User: The target is a barstar (barnase inhibitor) domain-containing protein from Actinomycetes.

Target sequence: MSYDLAVWEGQRPTDNRSAGRVFEDLYDRFLDDDDAVHPPTERISAFVGALLNRWRDATEDVEEASPWAAGPLICGAGGPLVYLPLRWDRAEEASAYVADLADSMGLVCFDVQENGLRP

Starting minibinder: SVKKQLEIFLRELEDQREEIEDIIDSVDNGDEKELVAKKIHVAYIKAKRIARHFKQIKKAAQQ

In silico complex, binder last:
């Protein structure tokens, strides 16, 4: 199993239900659309780079020390959204780090597993 | 490399298998329909991500 987070650039939703609707709209528009290329925004790209400074990308993680359940991380990004699968056995530590970093960069962090905002 | 991407994809499929097995166990344990429906919805979102990753591998292999 993986523990999945979503991080996006935009106005913070007012509650978990509206956050879930925003998440699904962004996913459908930027990740699930085969007809368009959606390069990540500068801020999402910087956020992904910061995560990779903390933990090596899955494609380069020979020692299996990174919490990423998928990679390259940038391939999960489109426009203002990045989708981040975490290894289940690392999720408590890694999800807290991801959420804290997102907040420090003015990004919204959504817990796909719990269907709620972090924090 | 394509080989490395396929190896990562296999791990993603194994994670998805475990996700589905957890849902089956939830049904067998008599968990509430709302909890089971939530788990299915989460598994669906994860399946879409995995499918997207395979499409990226397919495109890379055509180059």
């Amino acid at each position: 199993m993986s523990y999945d987070l979503a991080v996006w650039e935009g106005q913070r939703p007012t509650d978990n239900r509206s956050a879930g609707r925003v998440f699904e709209d962004l996913y459908d528009r930027f990740l699930d659309d085969d007809d368009a290329v959606h390069p990540p925004t500068e801020r999402i790209s910087a956020f992904v780079g910061a995560l990779l400074n903390r933990w090596r990308d899955a494609t380069e993680d020979v020692e299996e020390a990174s919490p990423w359940a998928a990679g390259p991380l940038i391939c999960g990004a489109g426009g203002p959204l990045v989708y981040l699968p975490l290894r289940w056995d690392r999720a408590e530590e890694a999800s807290a780090y991801v959420a804290d970093l997102a907040d420090s960069m003015g990004l919204v962090c959504f817990d796909v597993q719990e269907n709620g905002l972090r924090p | 490399s394509v080989k490395k991407q396929l190896e990562i994809f296999l791990r993603e499929l194994e994670d998805q298998r475990e996700e589905i097995e957890d849902i089956i166990d939830s049904v067998d344990n008599g968990d509430e329909k709302e909890l089971v429906a939530k788990k299915i919805h989460v598994a669906y979102i994860k399946a879409k991500r995995i499918a997207r990753h395979f499409k990226q591998i397919k495109k890379a292999a055509q180059q």

Model: All structures and effects discussed here are a model's predictions, plausible but not confirmed by measurement.

User: What does K46R do in the binder's second helix?

Model: K46R is expected to reduce affinity. Lys46 hydrogen-bonds to the target's Ser2 backbone and Gln113 while resting against Asp4. Arginine keeps only a bond to Ser2. The charge is unchanged, so its broader tip probably fits this spot less well. The starting design remains the template, on which further edits are made.

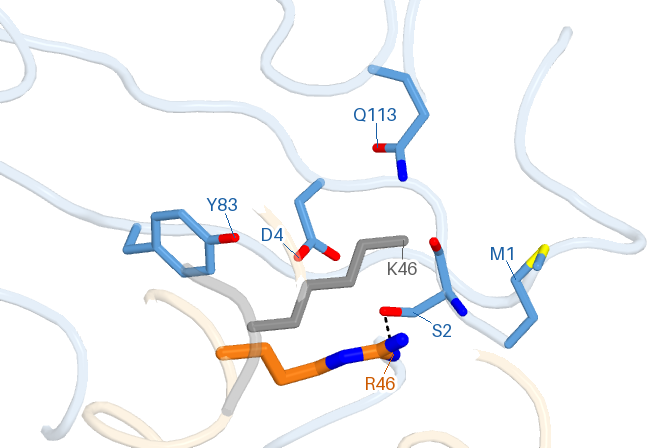
K46R, with the old side chain in gray, the new one in orange, and target residues including Ser2, Asp4 and Gln113 in blue. Only one of the repeated predictions is pictured each time, with dashes for its possible hydrogen bonds; the text follows the consensus of the predictions, so the two can differ.

User: What about D15K in the first helix?

Model: This edit is computed to be strongly unfavorable. Asp15 lies against the target's Met1 and hydrogen-bonds to its backbone. The lysine variant cannot be placed reliably, so its contacts are unknown, but the result suggests that the short aspartate is closely matched to the target's N-terminus.

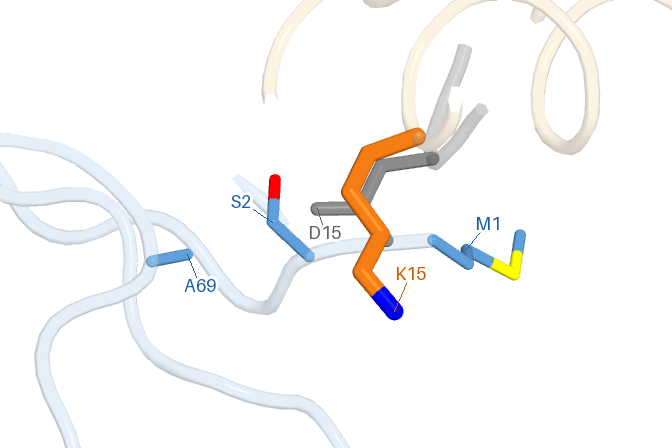
D15K near target residues Met1, Ser2 and Ala69.

User: How does K48N fare?

Model: It is expected to reduce affinity. Lys48 leans on the target's Tyr27 and forms salt bridges with Asp28 and Asp32. Asparagine still meets Tyr27 and hydrogen-bonds to Asp32, but a neutral amide seems a poor substitute for a positive charge beside this acidic patch.

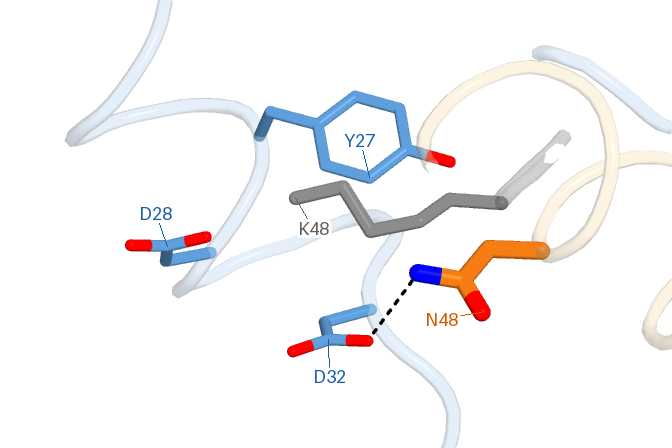
K48N with target residues Tyr27, Asp28 and Asp32.

User: And E18Y?

Model: E18Y is expected to enhance affinity, and this variant becomes the template. Glu18 touches the target's Met1 and bonds to its backbone, whereas tyrosine only grazes it. Elsewhere, binder Arg49 gains a hydrogen bond to target Ser2, and binder Asp22 loses contact with Met1. The benefit may be indirect, since the local contacts do not explain it.

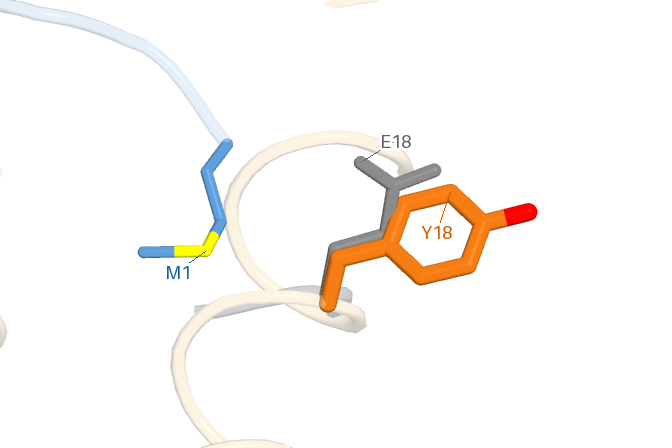
E18Y beside the target's Met1.

User: What happens with I8L?

Model: Predicted affinity is about the same, so the template keeps Ile8. Either isomer sits against the target's Ala58 and Thr59. Leucine gives up a contact with target Ala70, apparently at little cost.

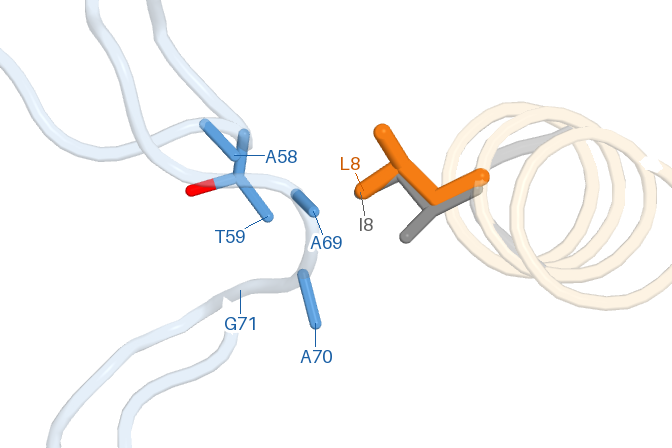
I8L among target residues including Ala58, Thr59 and Ala70.

User: What is the effect of E32D?

Model: It is computed to be neutral and is not carried forward. This position lies in the loop between the binder's helices, where neither acid makes a lasting contact with the target.

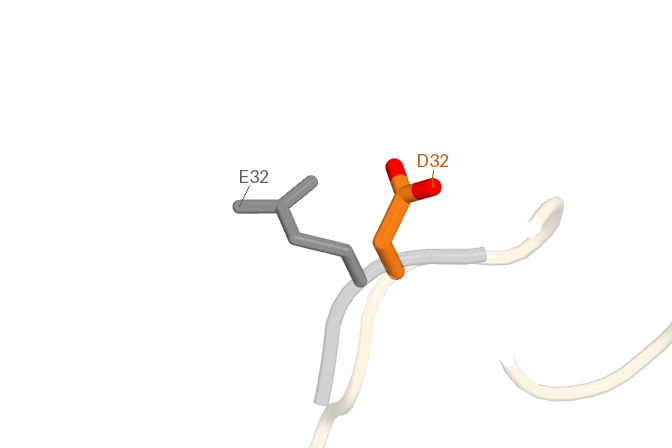
E32D, with no target residue near enough to be drawn.

User: How about R52V in the second helix?

Model: R52V is computed to be unfavorable. Arg52 rests on the target's Leu31 and hydrogen-bonds to the backbone of Leu31 and Cys75. Valine touches target Leu31 and Asp32, but its short, nonpolar side chain cannot donate hydrogen bonds, which likely accounts for the cost. Binder Arg49 also loses its bond to target Ser2.

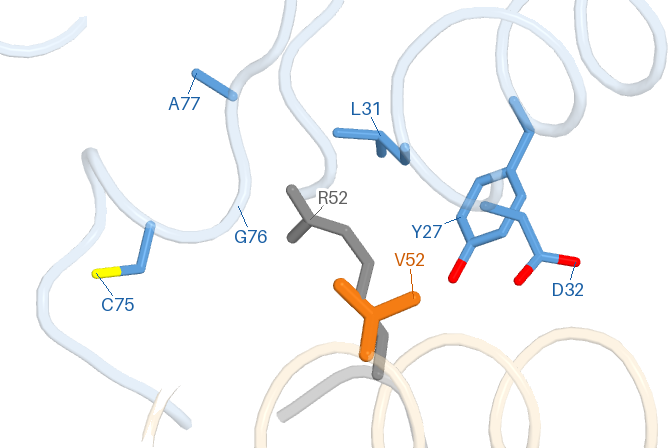
R52V with target residues including Leu31, Asp32 and Cys75.

User: And the neighboring edit, H53S?

Model: H53S is computed to be favorable and joins E18Y in the template. His53 only brushes the target's Gly71, and serine has no persistent partner. Binder Gln56 even loses its bond to the backbone of target Cys75. A smaller residue might relieve crowding, but the contacts offer no clear explanation.

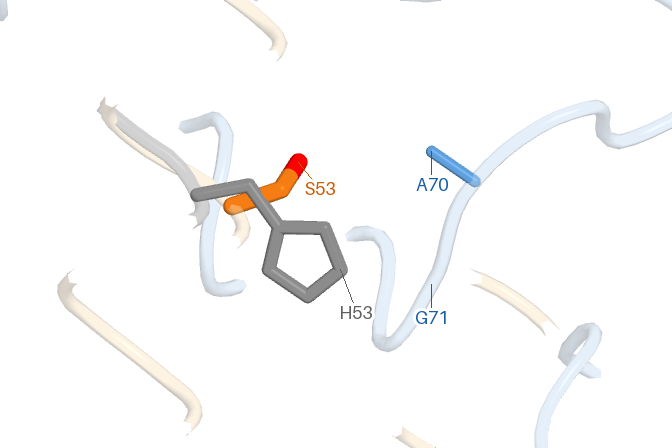
H53S near the target's Ala70 and Gly71.

User: What does Y18F do?

Model: It is expected to leave affinity essentially unchanged, and Tyr18 stays. In the current template, tyrosine lies against the target's Met1, which phenylalanine only skims. The similar outcomes suggest that the hydroxyl contributes little.

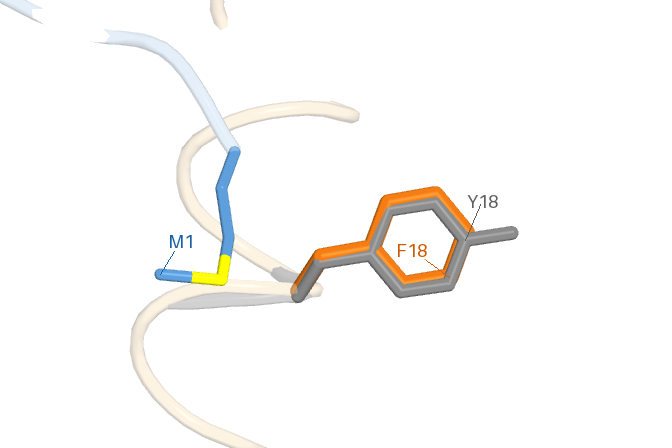
Y18F next to the target's Met1.

User: How does D15E compare with the template?

Model: D15E is expected to reduce affinity sharply. Glutamate retains both the contact with the target's Met1 and the hydrogen bond to its backbone, so the contacts do not account for the drop. Together with D15K, this suggests that negative charge alone is not enough and that aspartate's length matters.

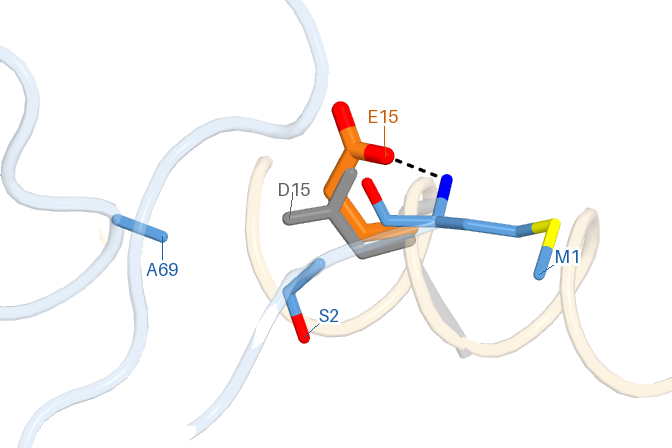
D15E with target residues Met1, Ser2 and Ala69.

User: What about K55W, late in the second helix?

Model: This variant is computed to be unfavorable. Lys55 forms a salt bridge with Asp34 in a target loop, while tryptophan merely lies against that residue. An exposed carboxylate probably prefers a charged partner to a large ring. Binder Val42 also loses touch with target Val112 and Gln113.

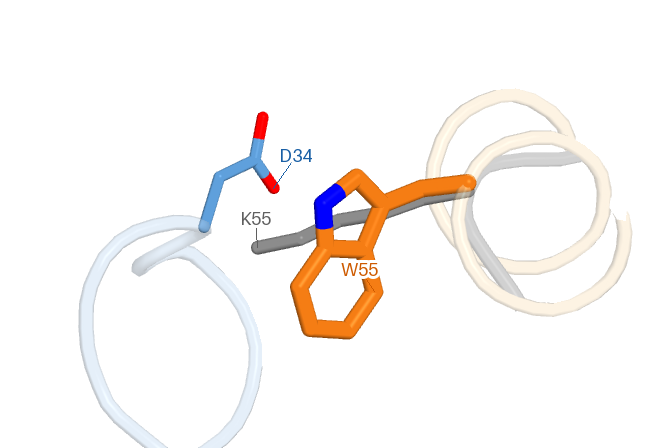
K55W beside the target's Asp34.

User: And K48Y?

Model: Affinity is expected to be greatly reduced. Tyrosine contacts the target's Tyr27 and Asp32 and hydrogen-bonds to the latter, but lysine's salt bridge with Asp28 disappears, as do binder Val42's contacts with target Val112 and Gln113. As with K48N, a neutral hydrogen bond seems unable to replace the charge, and the ring's bulk may add to the penalty.

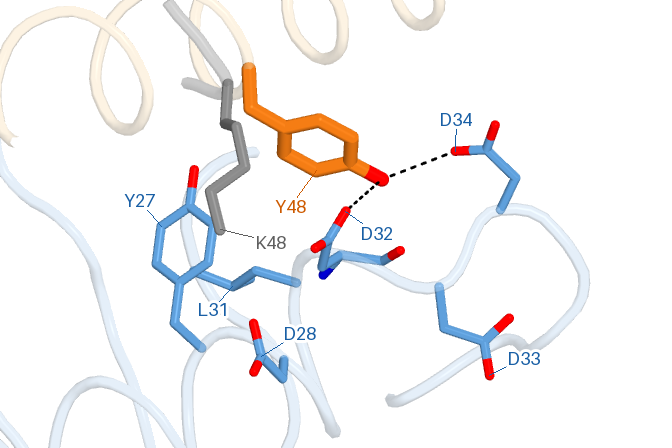
K48Y among target residues including Tyr27, Asp28 and Asp32.

User: What happens with R11M in the first helix?

Model: R11M is computed to be unfavorable. In this template Arg11 only lightly touches the target's Ala58, Glu64 and Trp68, and methionine makes no stable contact. The same binder Val42 contacts are lost again. Arg11 forms a salt bridge with target Glu64 in the starting design, so lost electrostatic attraction is a plausible cause.

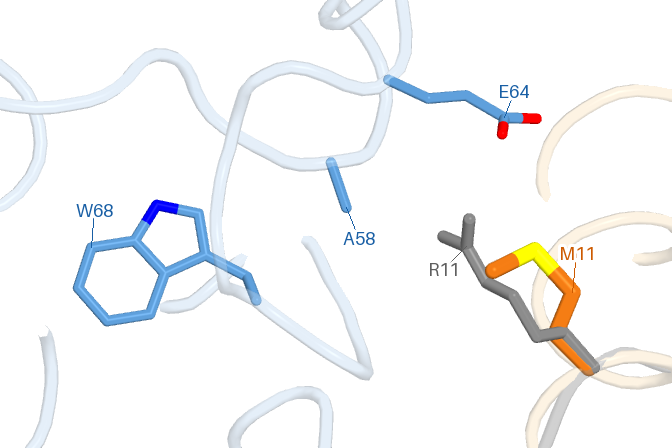
R11M with target residues Ala58, Glu64 and Trp68.

User: How does R49K fare in the second helix?

Model: It is expected to reduce affinity. Lysine preserves the contacts with the target's Tyr83 and Pro85, and its backbone still bonds to target Tyr27. However, it lacks arginine's hydrogen bond to target Ser2 and salt bridge with Asp4, and binder Asp15 loses its bond to target Met1. Arginine's longer reach and forked tip may help hold the target's N-terminal segment in place.

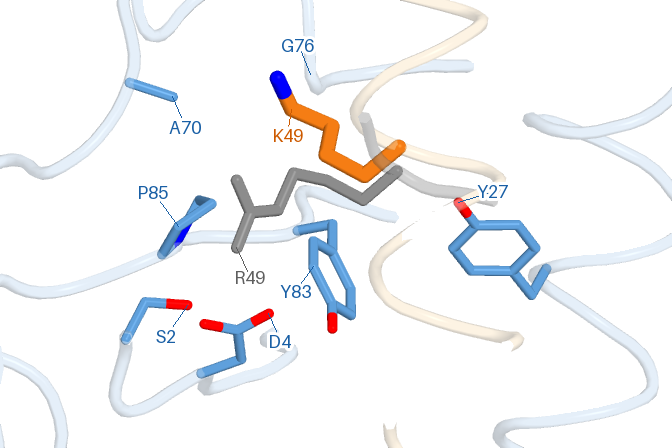
R49K among target residues including Ser2, Asp4, Tyr27, Tyr83 and Pro85.

User: What about E19D in the first helix?

Model: E19D is computed to be highly unfavorable. Either acid touches the target's Met1. Farther away, binder Ile45 and Val42 lose contact with target Val112 and Gln113, respectively, while binder Lys48 gains contact with target Asp32. Glutamate's extra reach may matter, though these shifts do not readily explain so large an effect.

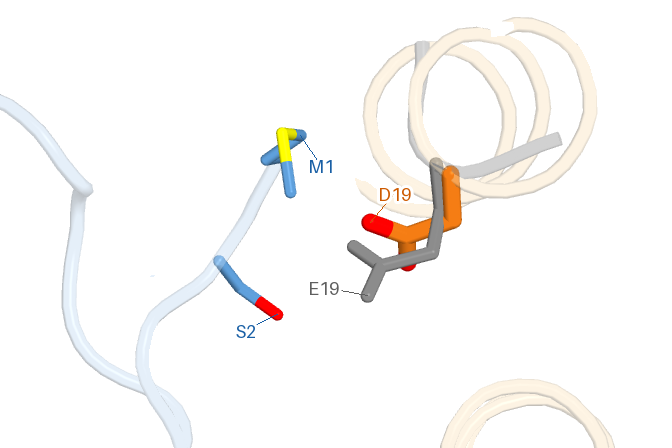
E19D near the target's Met1 and Ser2.

User: What does H41R do in the second helix?

Model: The edit is computed to be roughly neutral, so His41 stays. Histidine hydrogen-bonds to the target's Glu24, whereas arginine forms a salt bridge with it and also bonds to target Asn115. The cost of ordering a long, flexible side chain may offset those additions.

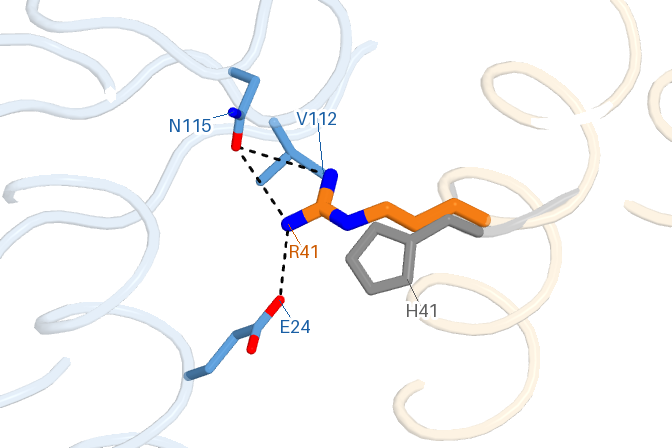
H41R with target residues Glu24, Val112 and Asn115.

User: And E12Q in the first helix?

Model: E12Q is expected to enhance affinity and enters the template. Glutamine sits against the target's Ala70 just as glutamate does. Binder Arg52 gains a bond to the backbone of target Ala77, and binder Lys55 settles against target Asp34. Meanwhile, binder Val42 parts from target Val112 and Gln113, and binder Arg49 loses its bond to target Ser2. Removing a negative charge that faces an acidic target is a plausible source of the gain.

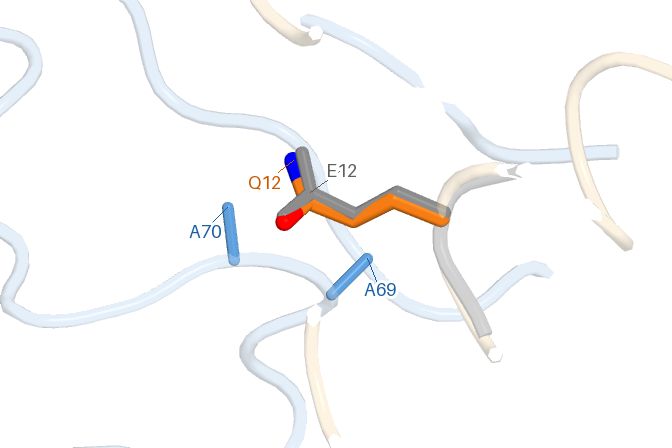
E12Q beside the target's Ala69 and Ala70.

User: Which design is best overall?

Model: The variant carrying E12Q+E18Y+H53S, which is expected to have greatly enhanced affinity over the starting design. Its interface is predicted with confidence.

Final sequence: SVKKQLEIFLRQLEDQRYEIEDIIDSVDNGDEKELVAKKIHVAYIKAKRIARSFKQIKKAAQQ

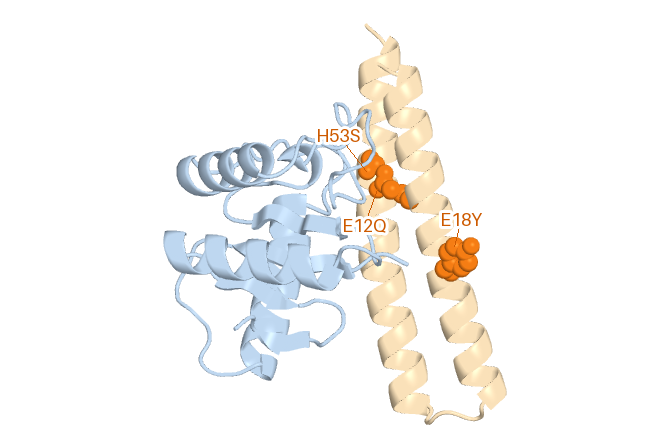
The final complex, with the target in pale blue, the binder in pale orange, and the side chains changed by E12Q+E18Y+H53S as orange spheres.

User: What does this target want from a binder?

Model: The predictions favor a positively charged second helix. Binder Lys48 faces the target's Asp28 and Asp32, binder Lys55 meets Asp34, and binder Arg52 bonds to the target backbone at Leu31, Cys75 and Ala77. Shape appears to count too, with lysine preferred at position 46 and arginine at 49. Binder Ile45 supplies a nonpolar surface for the target's Phe23 and Tyr83, although no variant tests it.

On the binder's first helix, the predictions favor aspartate at 15, glutamate at 19 and an aromatic ring at 18, all near the target's N-terminus, although Glu19 has no steady contact in the final design. They also favor arginine at 11, opposite target Glu64, and neutral glutamine at 12.

Elsewhere on the binder, small serine is preferred to histidine at 53. Position 8 accepts isoleucine or leucine, 32 takes either acid, and 41 takes histidine or arginine.

The predictions argue against uncharged replacements at binder positions 11, 48, 52 and 55, and against lysine at 15. They also warn against assuming that a similar residue is safe: lengthening Asp15 or shortening Glu19 by a single methylene is among the most unfavorable edits computed.